Engineer: The target is the Obg domain of the GTPase Obg from Acetivibrio thermocellus.

Target sequence: MFVDRARIYIKAGDGGDGAISFHREKYISKGGPDGGDGGKGGDVIFVVDEGLRTLQDFRYKTRYRAEDGQNGGSSNCSGRSGEDLIIKVPPGTLVKDEQTGRILADLVKPGKKVVIAKGGKGGAGNQHFATPTRQVPSFAKPGEPGEELWVILELKLL

Starting minibinder: MKKYKVKIESYIEDGELYVVLKNKKRGTPLLIFEGKDKKDILEEVKEWKKSKDGKDGNKHFLEEFEKYLQ

In silico complex, binder last:
């Protein structure tokens, strides 16, 4: 079956949250802040695959989501970044933002990669908010949401 | 950008009241206040609102903290 037009939802991964943590020191109930940053969410990337001739696969699966980043940890340990999601399309695929109609990519060259949805930034851990005062609460920043949108895929004929 | 959802919880440990704002989706604590009672914590929230970090995009959640502490 030949399919030359498809509508899909894509969601890049959210960033992981920063951590609230304090390193433990012997005989000290609360050491300095050592919460690490959250990891970046995974991107949604379109790649041209010469082995594909149709948008048929997008008829059966219309929702695509990249992996979220992991939360930060103790001891200034950053969370792991989320895995990017690779979406393979035929040569000559046009990617449009459904809401705006704007052309996001014109995927002609084999092996060309385009990031269509960016993963969210990881949140800062409390290691970045060391304070000279004793009255400041424990604080970390959340991860930023990844981009999400409906796109229209159109297969151009030569 | 979409805002993430939060949950506010409280507990008592060693005679101190803790009020925690969590990322609802991930369960991660993002802000922790501690004090003797709700009145003490409300004063901490008011001071936090004046700080650089409290002004930096947290205003809506701090209002929800104040409601929770009433």
């Amino acid at each position: 079956m030949f399919v030359d037009r498809a509508r899909i939802y894509i969601k890049a991964g959210d960033g992981g949250d920063g951590a609230i943590s304090f390193h433990r020191e012997k005989y000290i109930s609360k050491g300095g802040p050592d919460g690490g940053d959250g990891g970046k969410g995974g991107d949604v990337i379109f790649v041209v695959d010469e082995g594909l001739r149709t948008l048929q696969d997008f008829r059966y699966k219309t929702r695509y989501r990249a992996e979220d980043g992991q939360n930060g940890g103790s001891s200034n340990c950053s969370g792991r970044s989320g895995e990017d999601l690779i979406i393979k399309v035929p040569p000559g695929t046009l990617v449009k933002d459904e809401q705006t109609g704007r052309i996001l990519a014109d995927l002609v060259k084999p092996g060309k990669k385009v990031v269509i949805a960016k993963g969210g930034k990881g949140g800062a851990g409390n290691q970045h908010f060391a304070t000279p005062t004793r009255q400041v609460p424990s604080f970390a920043k959340p991860g930023e949401p990844g981009e999400e949108l409906w796109v229209i895929l159109e297969l151009k004929l030569l | 950008m979409k805002k993430y959802k939060v949950k506010i919880e409280s507990y008592i440990e060693d005679g101190e009241l803790y009020v925690v704002l969590k990322n609802k989706k991930r369960g991660t604590p993002l802000l922790i206040f501690e004090g003797k009672d709700k009145k003490d914590i409300l004063e901490e929230v008011k001071e936090w609102k004046k700080s650089k970090d409290g002004k930096d995009g947290n205003k809506h959640f701090l209002e929800e903290f104040e409601k929770y502490l009433q």

Analyst: All structures here, and all verdicts on whether an edit strengthens, weakens or preserves binding, are computed rather than measured.

Engineer: If E44K goes into the binder, is the complex more or less stable?

Analyst: More stable, by prediction. E44, in the binder's first helix, has no lasting contact with the target. The lysine lies against target R134 and Q135 and hydrogen-bonds to the R134 backbone, while binder E16 gains a salt bridge to R134. These added contacts probably explain the gain, and the mutant becomes the incumbent, the design that edits build on.

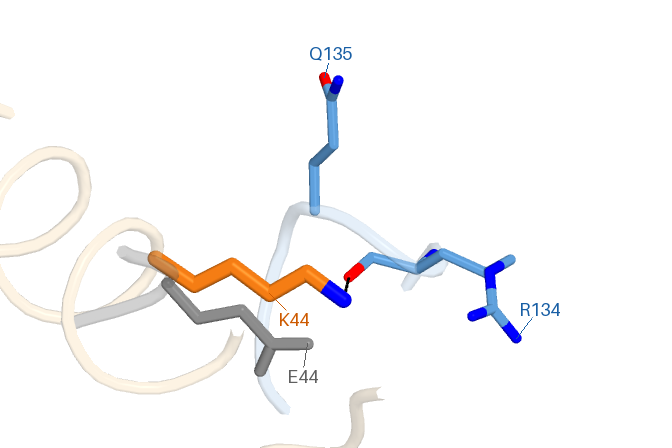
E44K beside target R134 and Q135, with the old side chain gray, the new one orange and target residues blue. Throughout, dashed lines are the polar contacts of just the one model drawn; some don't hold up in repeat predictions, and the text doesn't count them.

Engineer: Does binding survive D53M intact?

Analyst: Yes, predicted binding is about the same. In the binder's second helix, the aspartate rests on target F139, whereas methionine meets target F129. Binder E34 also loses its salt bridge to target R134. The exchange brings no net benefit, so D53 stays.

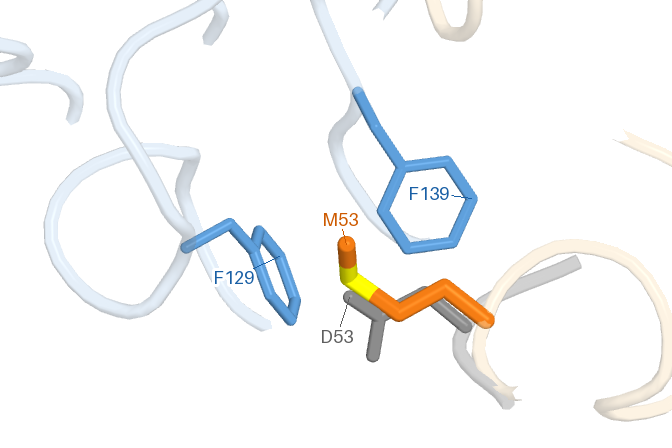
D53M with target F129 and F139.

Engineer: Is Y4I likely to hurt the interaction?

Analyst: No, it is predicted to help. Both side chains reach from a binder loop to target P142, but with isoleucine, binder F61 settles against that proline too. The smaller residue may allow closer nonpolar packing, outweighing the loss of the binder's E16 salt bridge and K44 packing at target R134. Y4I joins E44K in the incumbent.

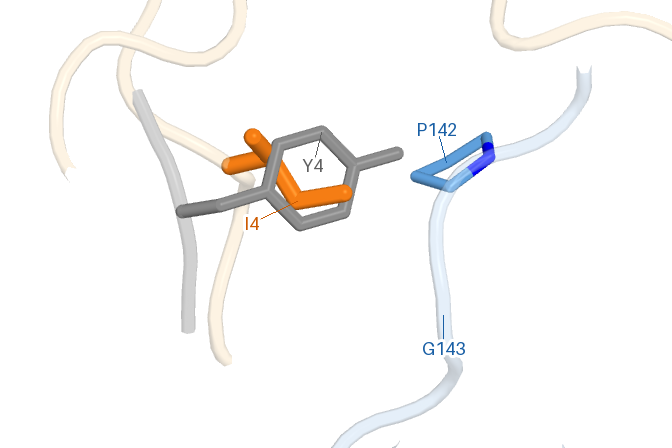
Y4I with target P142 and G143.

Engineer: Estimate whether E34K improves, impairs or maintains binding.

Analyst: It likely impairs binding, the prediction says. E34, on the binder's third strand, forms a salt bridge with target R134, and lysine finds no stable partner. A positive charge near that arginine is probably unfavorable. The incumbent keeps E34.

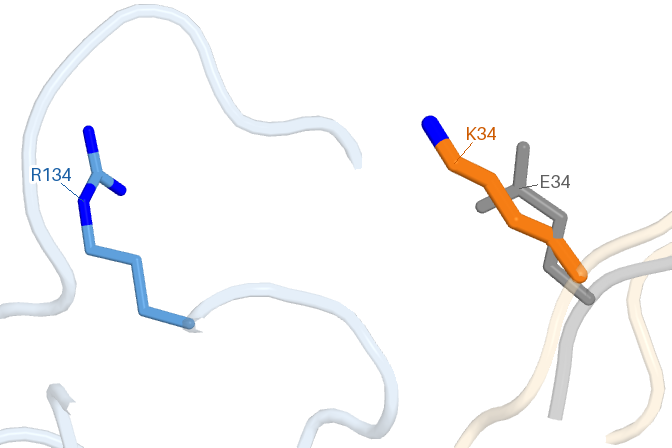
E34K with target R134.

Engineer: With E34A instead, is the complex more or less stable?

Analyst: About equally stable, as modelled. Alanine also gives up the salt bridge and only grazes target V136. Binder P29 and I32 gain packing, while binder L31 loses its packing and K25 its bridge to target D14. The R134 bridge thus looks dispensable, which suggests that lysine's charge is what costs it. The incumbent is unchanged.

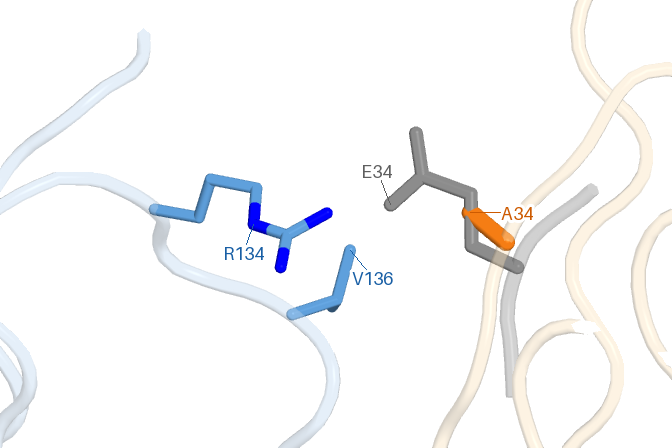
E34A with target R134 and V136.

Engineer: Does binding come through T28Y intact?

Analyst: No, it is predicted to weaken sharply. T28, in a binder loop, hydrogen-bonds to target D17 and nestles against D17 and N71. Tyrosine leaves D17, lying against target A19 and N71 and bonding to the G72 backbone. Those contacts apparently cannot replace a short hydroxyl side chain paired with the aspartate. T28 stays.

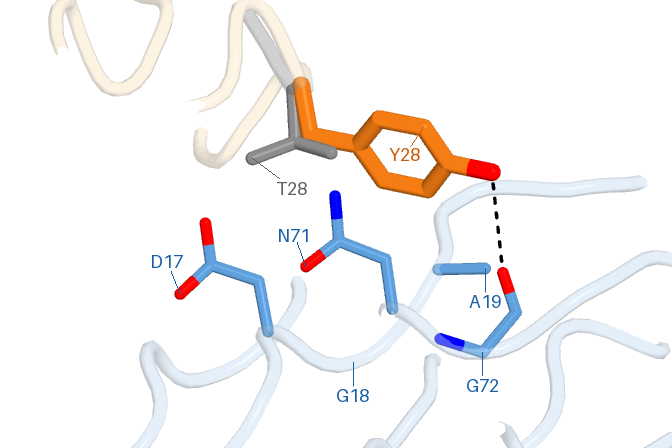
T28Y with target D17, A19, N71 and G72.

Engineer: Is L31M likely to harm binding?

Analyst: No, the computed interaction stays about the same. On the binder's third strand, methionine covers target P137 and F139 as leucine does, plausibly because it is flexible, nonpolar and similar in size. Binder T28 trades packing for a hydrogen bond at target N71, and binder D53 leaves target F139. The incumbent keeps leucine.

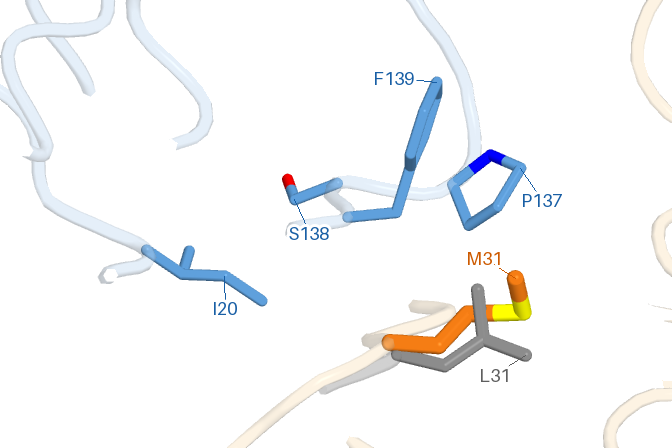
L31M with target I20, P137, S138 and F139.

Engineer: Does K24E improve, impair or maintain binding?

Analyst: It is expected to maintain it. Neither residue at this binder loop position holds a contact with the target, which may be why reversing the charge is tolerated. Binder T28 picks up a hydrogen bond to target N71 without evident benefit, and the edit is not kept.

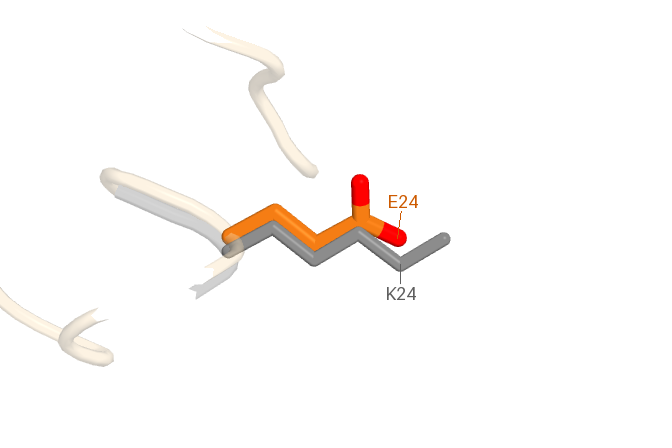
K24E, with no target residue near enough to draw.

Engineer: Would W48F make the complex more or less stable?

Analyst: Less stable, in the prediction. From the binder's first helix, tryptophan spans target V136, P137 and F139. Phenylalanine retains P137 and F139 but misses V136, so the larger ring probably covers this nonpolar stretch better. W48 stays.

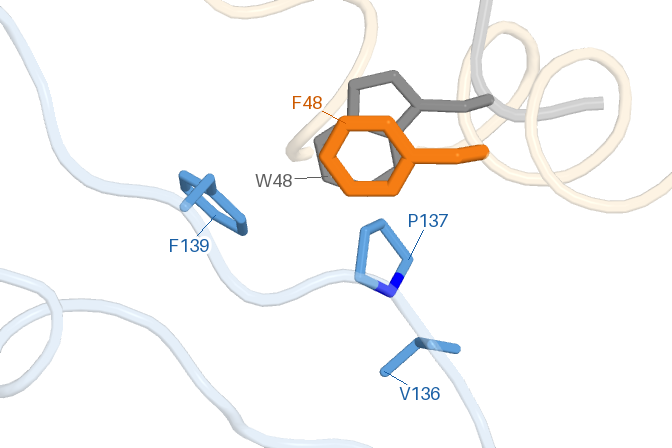
W48F with target V136, P137 and F139.

Engineer: Does binding hold up under L31F?

Analyst: No, modelled binding falls steeply. Phenylalanine still touches target P137 and F139, and new packing appears from binder Y11 and P29 to target Y27, and from P29 to target I20. The contacts don't explain the loss, though a rigid ring may fit poorly where leucine and methionine both sit well. The mutant is set aside.

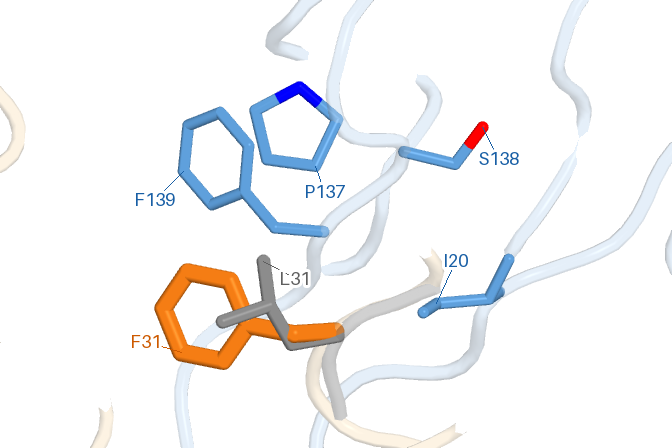
L31F with target I20, P137, S138 and F139.

Engineer: Is P29D likely to hurt the interaction?

Analyst: No, little change is predicted. This binder loop proline only brushes target G18 and I20, and aspartate is just as lightly engaged with those and A140. Elsewhere, binder M1 gains contact with target P145, while binder R26 and F61 let go of target G15 and P142, respectively. The position seems peripheral, and P29 stays.

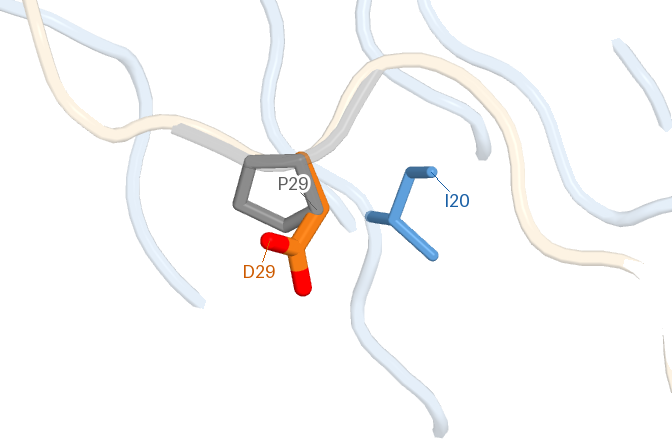
P29D with target I20.

Engineer: Estimate the effect of L30D on binding.

Analyst: It is predicted to impair binding severely. L30, on the binder's third strand, lies against target D17 and P142 and makes a backbone hydrogen bond with target A140. The mutant cannot be placed reliably on the target, so its contacts are unknown. Aspartate presumably removes nonpolar packing and brings a negative charge close to D17. The incumbent keeps L30.

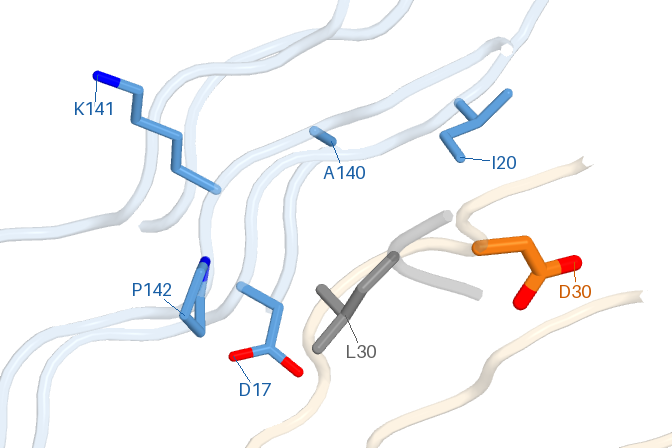
L30D laid onto the incumbent's pose, with target D17, I20, A140, K141 and P142.

Engineer: If T28R goes in, is the complex more or less stable?

Analyst: Less stable, as computed. Arginine keeps contact with target N71 and bonds to the G72 backbone, but loses threonine's hold on target D17 despite its complementary charge. Like tyrosine, it seems too long to engage that aspartate. T28 stays.

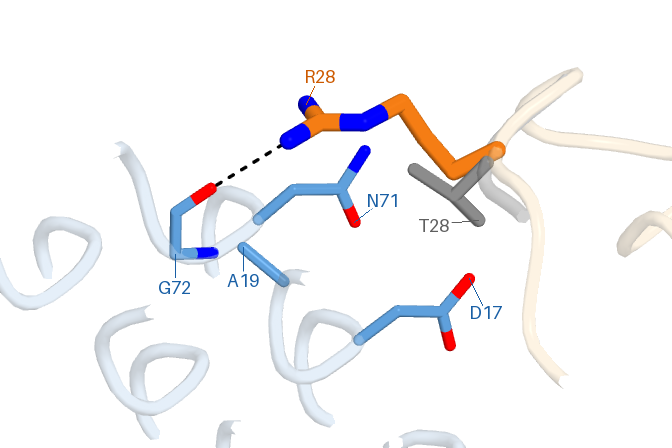
T28R with target D17, A19, N71 and G72.

Engineer: Does binding survive E34R intact?

Analyst: No, predicted binding weakens. The salt bridge to target R134 gives way to a hydrogen bond with its backbone and packing against target V136, and binder D56 gains a bridge to target K141. Since lysine also hurts and alanine does not, positive charge near R134 is the likely problem. E34 stays.

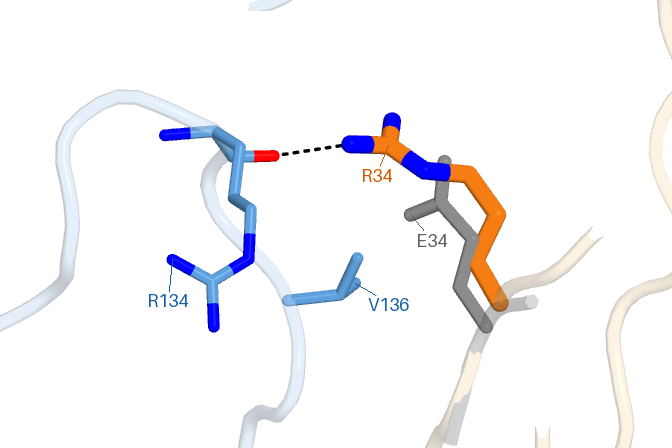
E34R with target R134 and V136.

Engineer: Is L31Y likely to harm binding?

Analyst: Yes, it is expected to. Tyrosine keeps leucine's contact with target F139 but loses P137. The drop is milder than with phenylalanine, which keeps both, so ring shape may matter more than that lost contact. The incumbent retains L31.

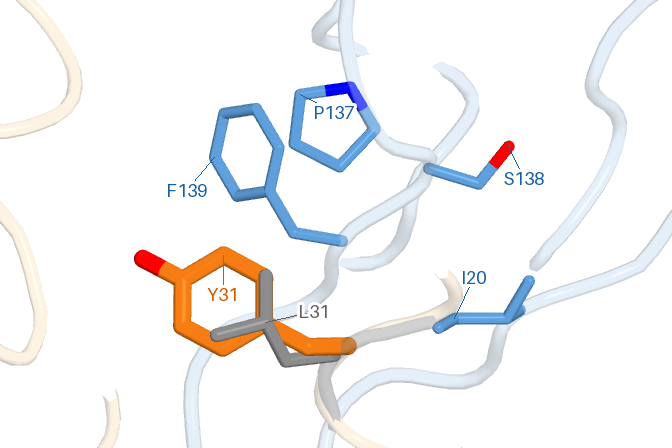
L31Y with target I20, P137, S138 and F139.

Engineer: Estimate whether G57Y improves, impairs or maintains binding.

Analyst: It improves predicted binding greatly. Glycine in this binder loop has no side chain and no persistent target contact. Tyrosine lies against target F139 and hydrogen-bonds to the A140 backbone. Binder L31 loses touch with F139, and binder T28 swaps packing for a hydrogen bond at target N71. Tyrosine probably suits a spot offering both an aromatic surface and an accessible backbone. G57Y enters the incumbent.

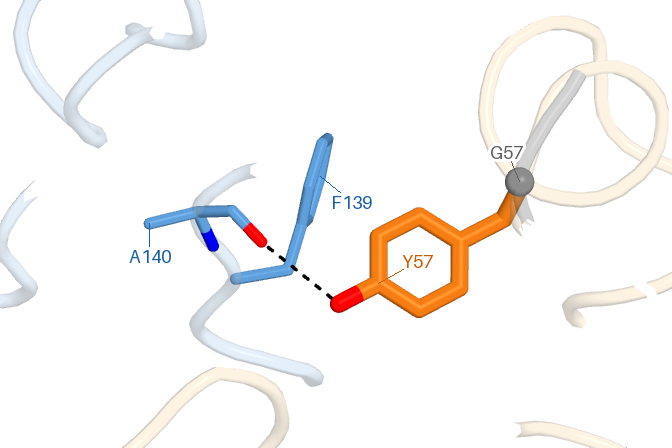
G57Y with target F139 and A140.

Engineer: Would F65M leave the complex more or less stable?

Analyst: About equally stable, by prediction. Neither side chain, in the binder's third helix, keeps contact with the target, so this nonpolar swap probably has little bearing on the interface. F65 stays.

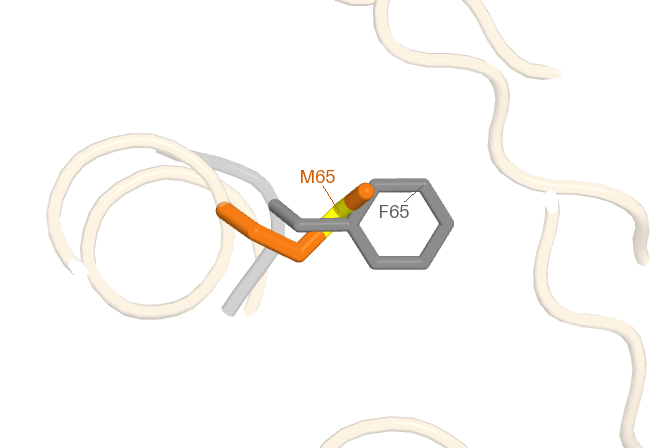
F65M, with no target residue near enough to draw.

Engineer: Does binding come through Y57R intact?

Analyst: No, computed binding is far weaker. Arginine loses the packing against target F139 and the bond to the A140 backbone, and sits near target K141, which probably repels it. Binder F61 also leaves target P142, and a new salt bridge from binder E34 to target K30 does not compensate. Y57 stays.

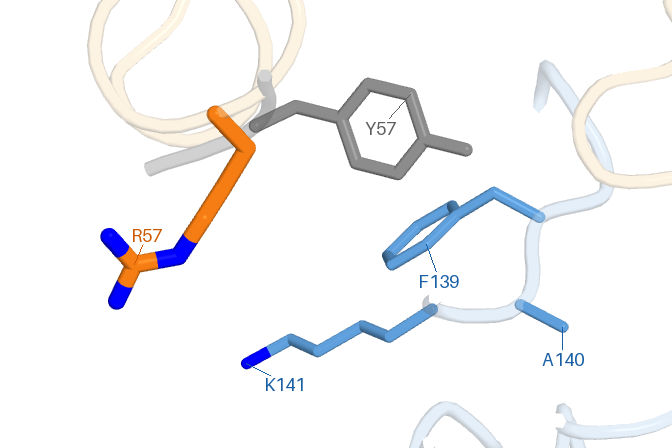
Y57R with target F139, A140 and K141.

Engineer: Which design is best overall?

Analyst: The incumbent carrying Y4I, E44K and G57Y. It is predicted to bind far better than the start, and its interface is modelled with confidence.

Final sequence: MKKIKVKIESYIEDGELYVVLKNKKRGTPLLIFEGKDKKDILEKVKEWKKSKDGKDYNKHFLEEFEKYLQ

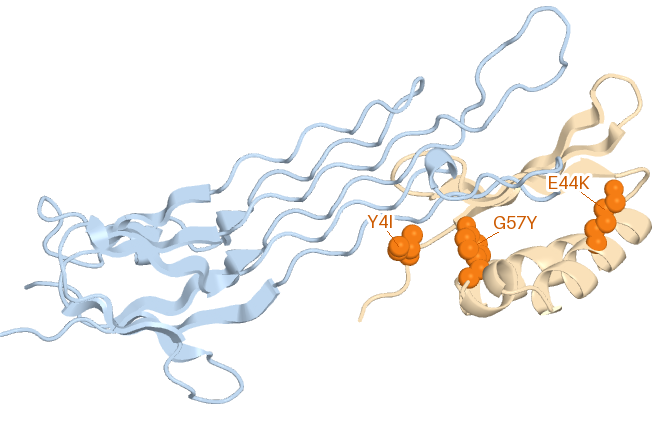
The whole final complex, with the target pale blue, the binder pale orange and the side chains changed by Y4I, E44K and G57Y as orange spheres.

Engineer: What does this target want from a binder?

Analyst: The predictions favor nonpolar cover for the target loop from P137 to P142, with binder L30 and I32 pairing their backbones with target A140 and S138. On the binder, they prefer leucine at 30, leucine or methionine at 31, tryptophan at 48, isoleucine at 4 alongside F61, and especially tyrosine at 57, which both packs and hydrogen-bonds. Lysine is favored over glutamate at 44, although its contacts do not persist in the final complex.

The target's acidic patch takes polar partners. Binder N23 and a compact T28 hydrogen-bond to target D17, binder K25 pairs with target D14 and D68, and binder R26 with D68, though of these only T28 is varied.

Binder positions 24, 29, 53 and 65 tolerate the edits tried. The predictions argue against aspartate at 30, long or bulky side chains at 28, aromatic rings at 31, a smaller ring at 48, and positive charge at 34 or 57, near target R134 and K141.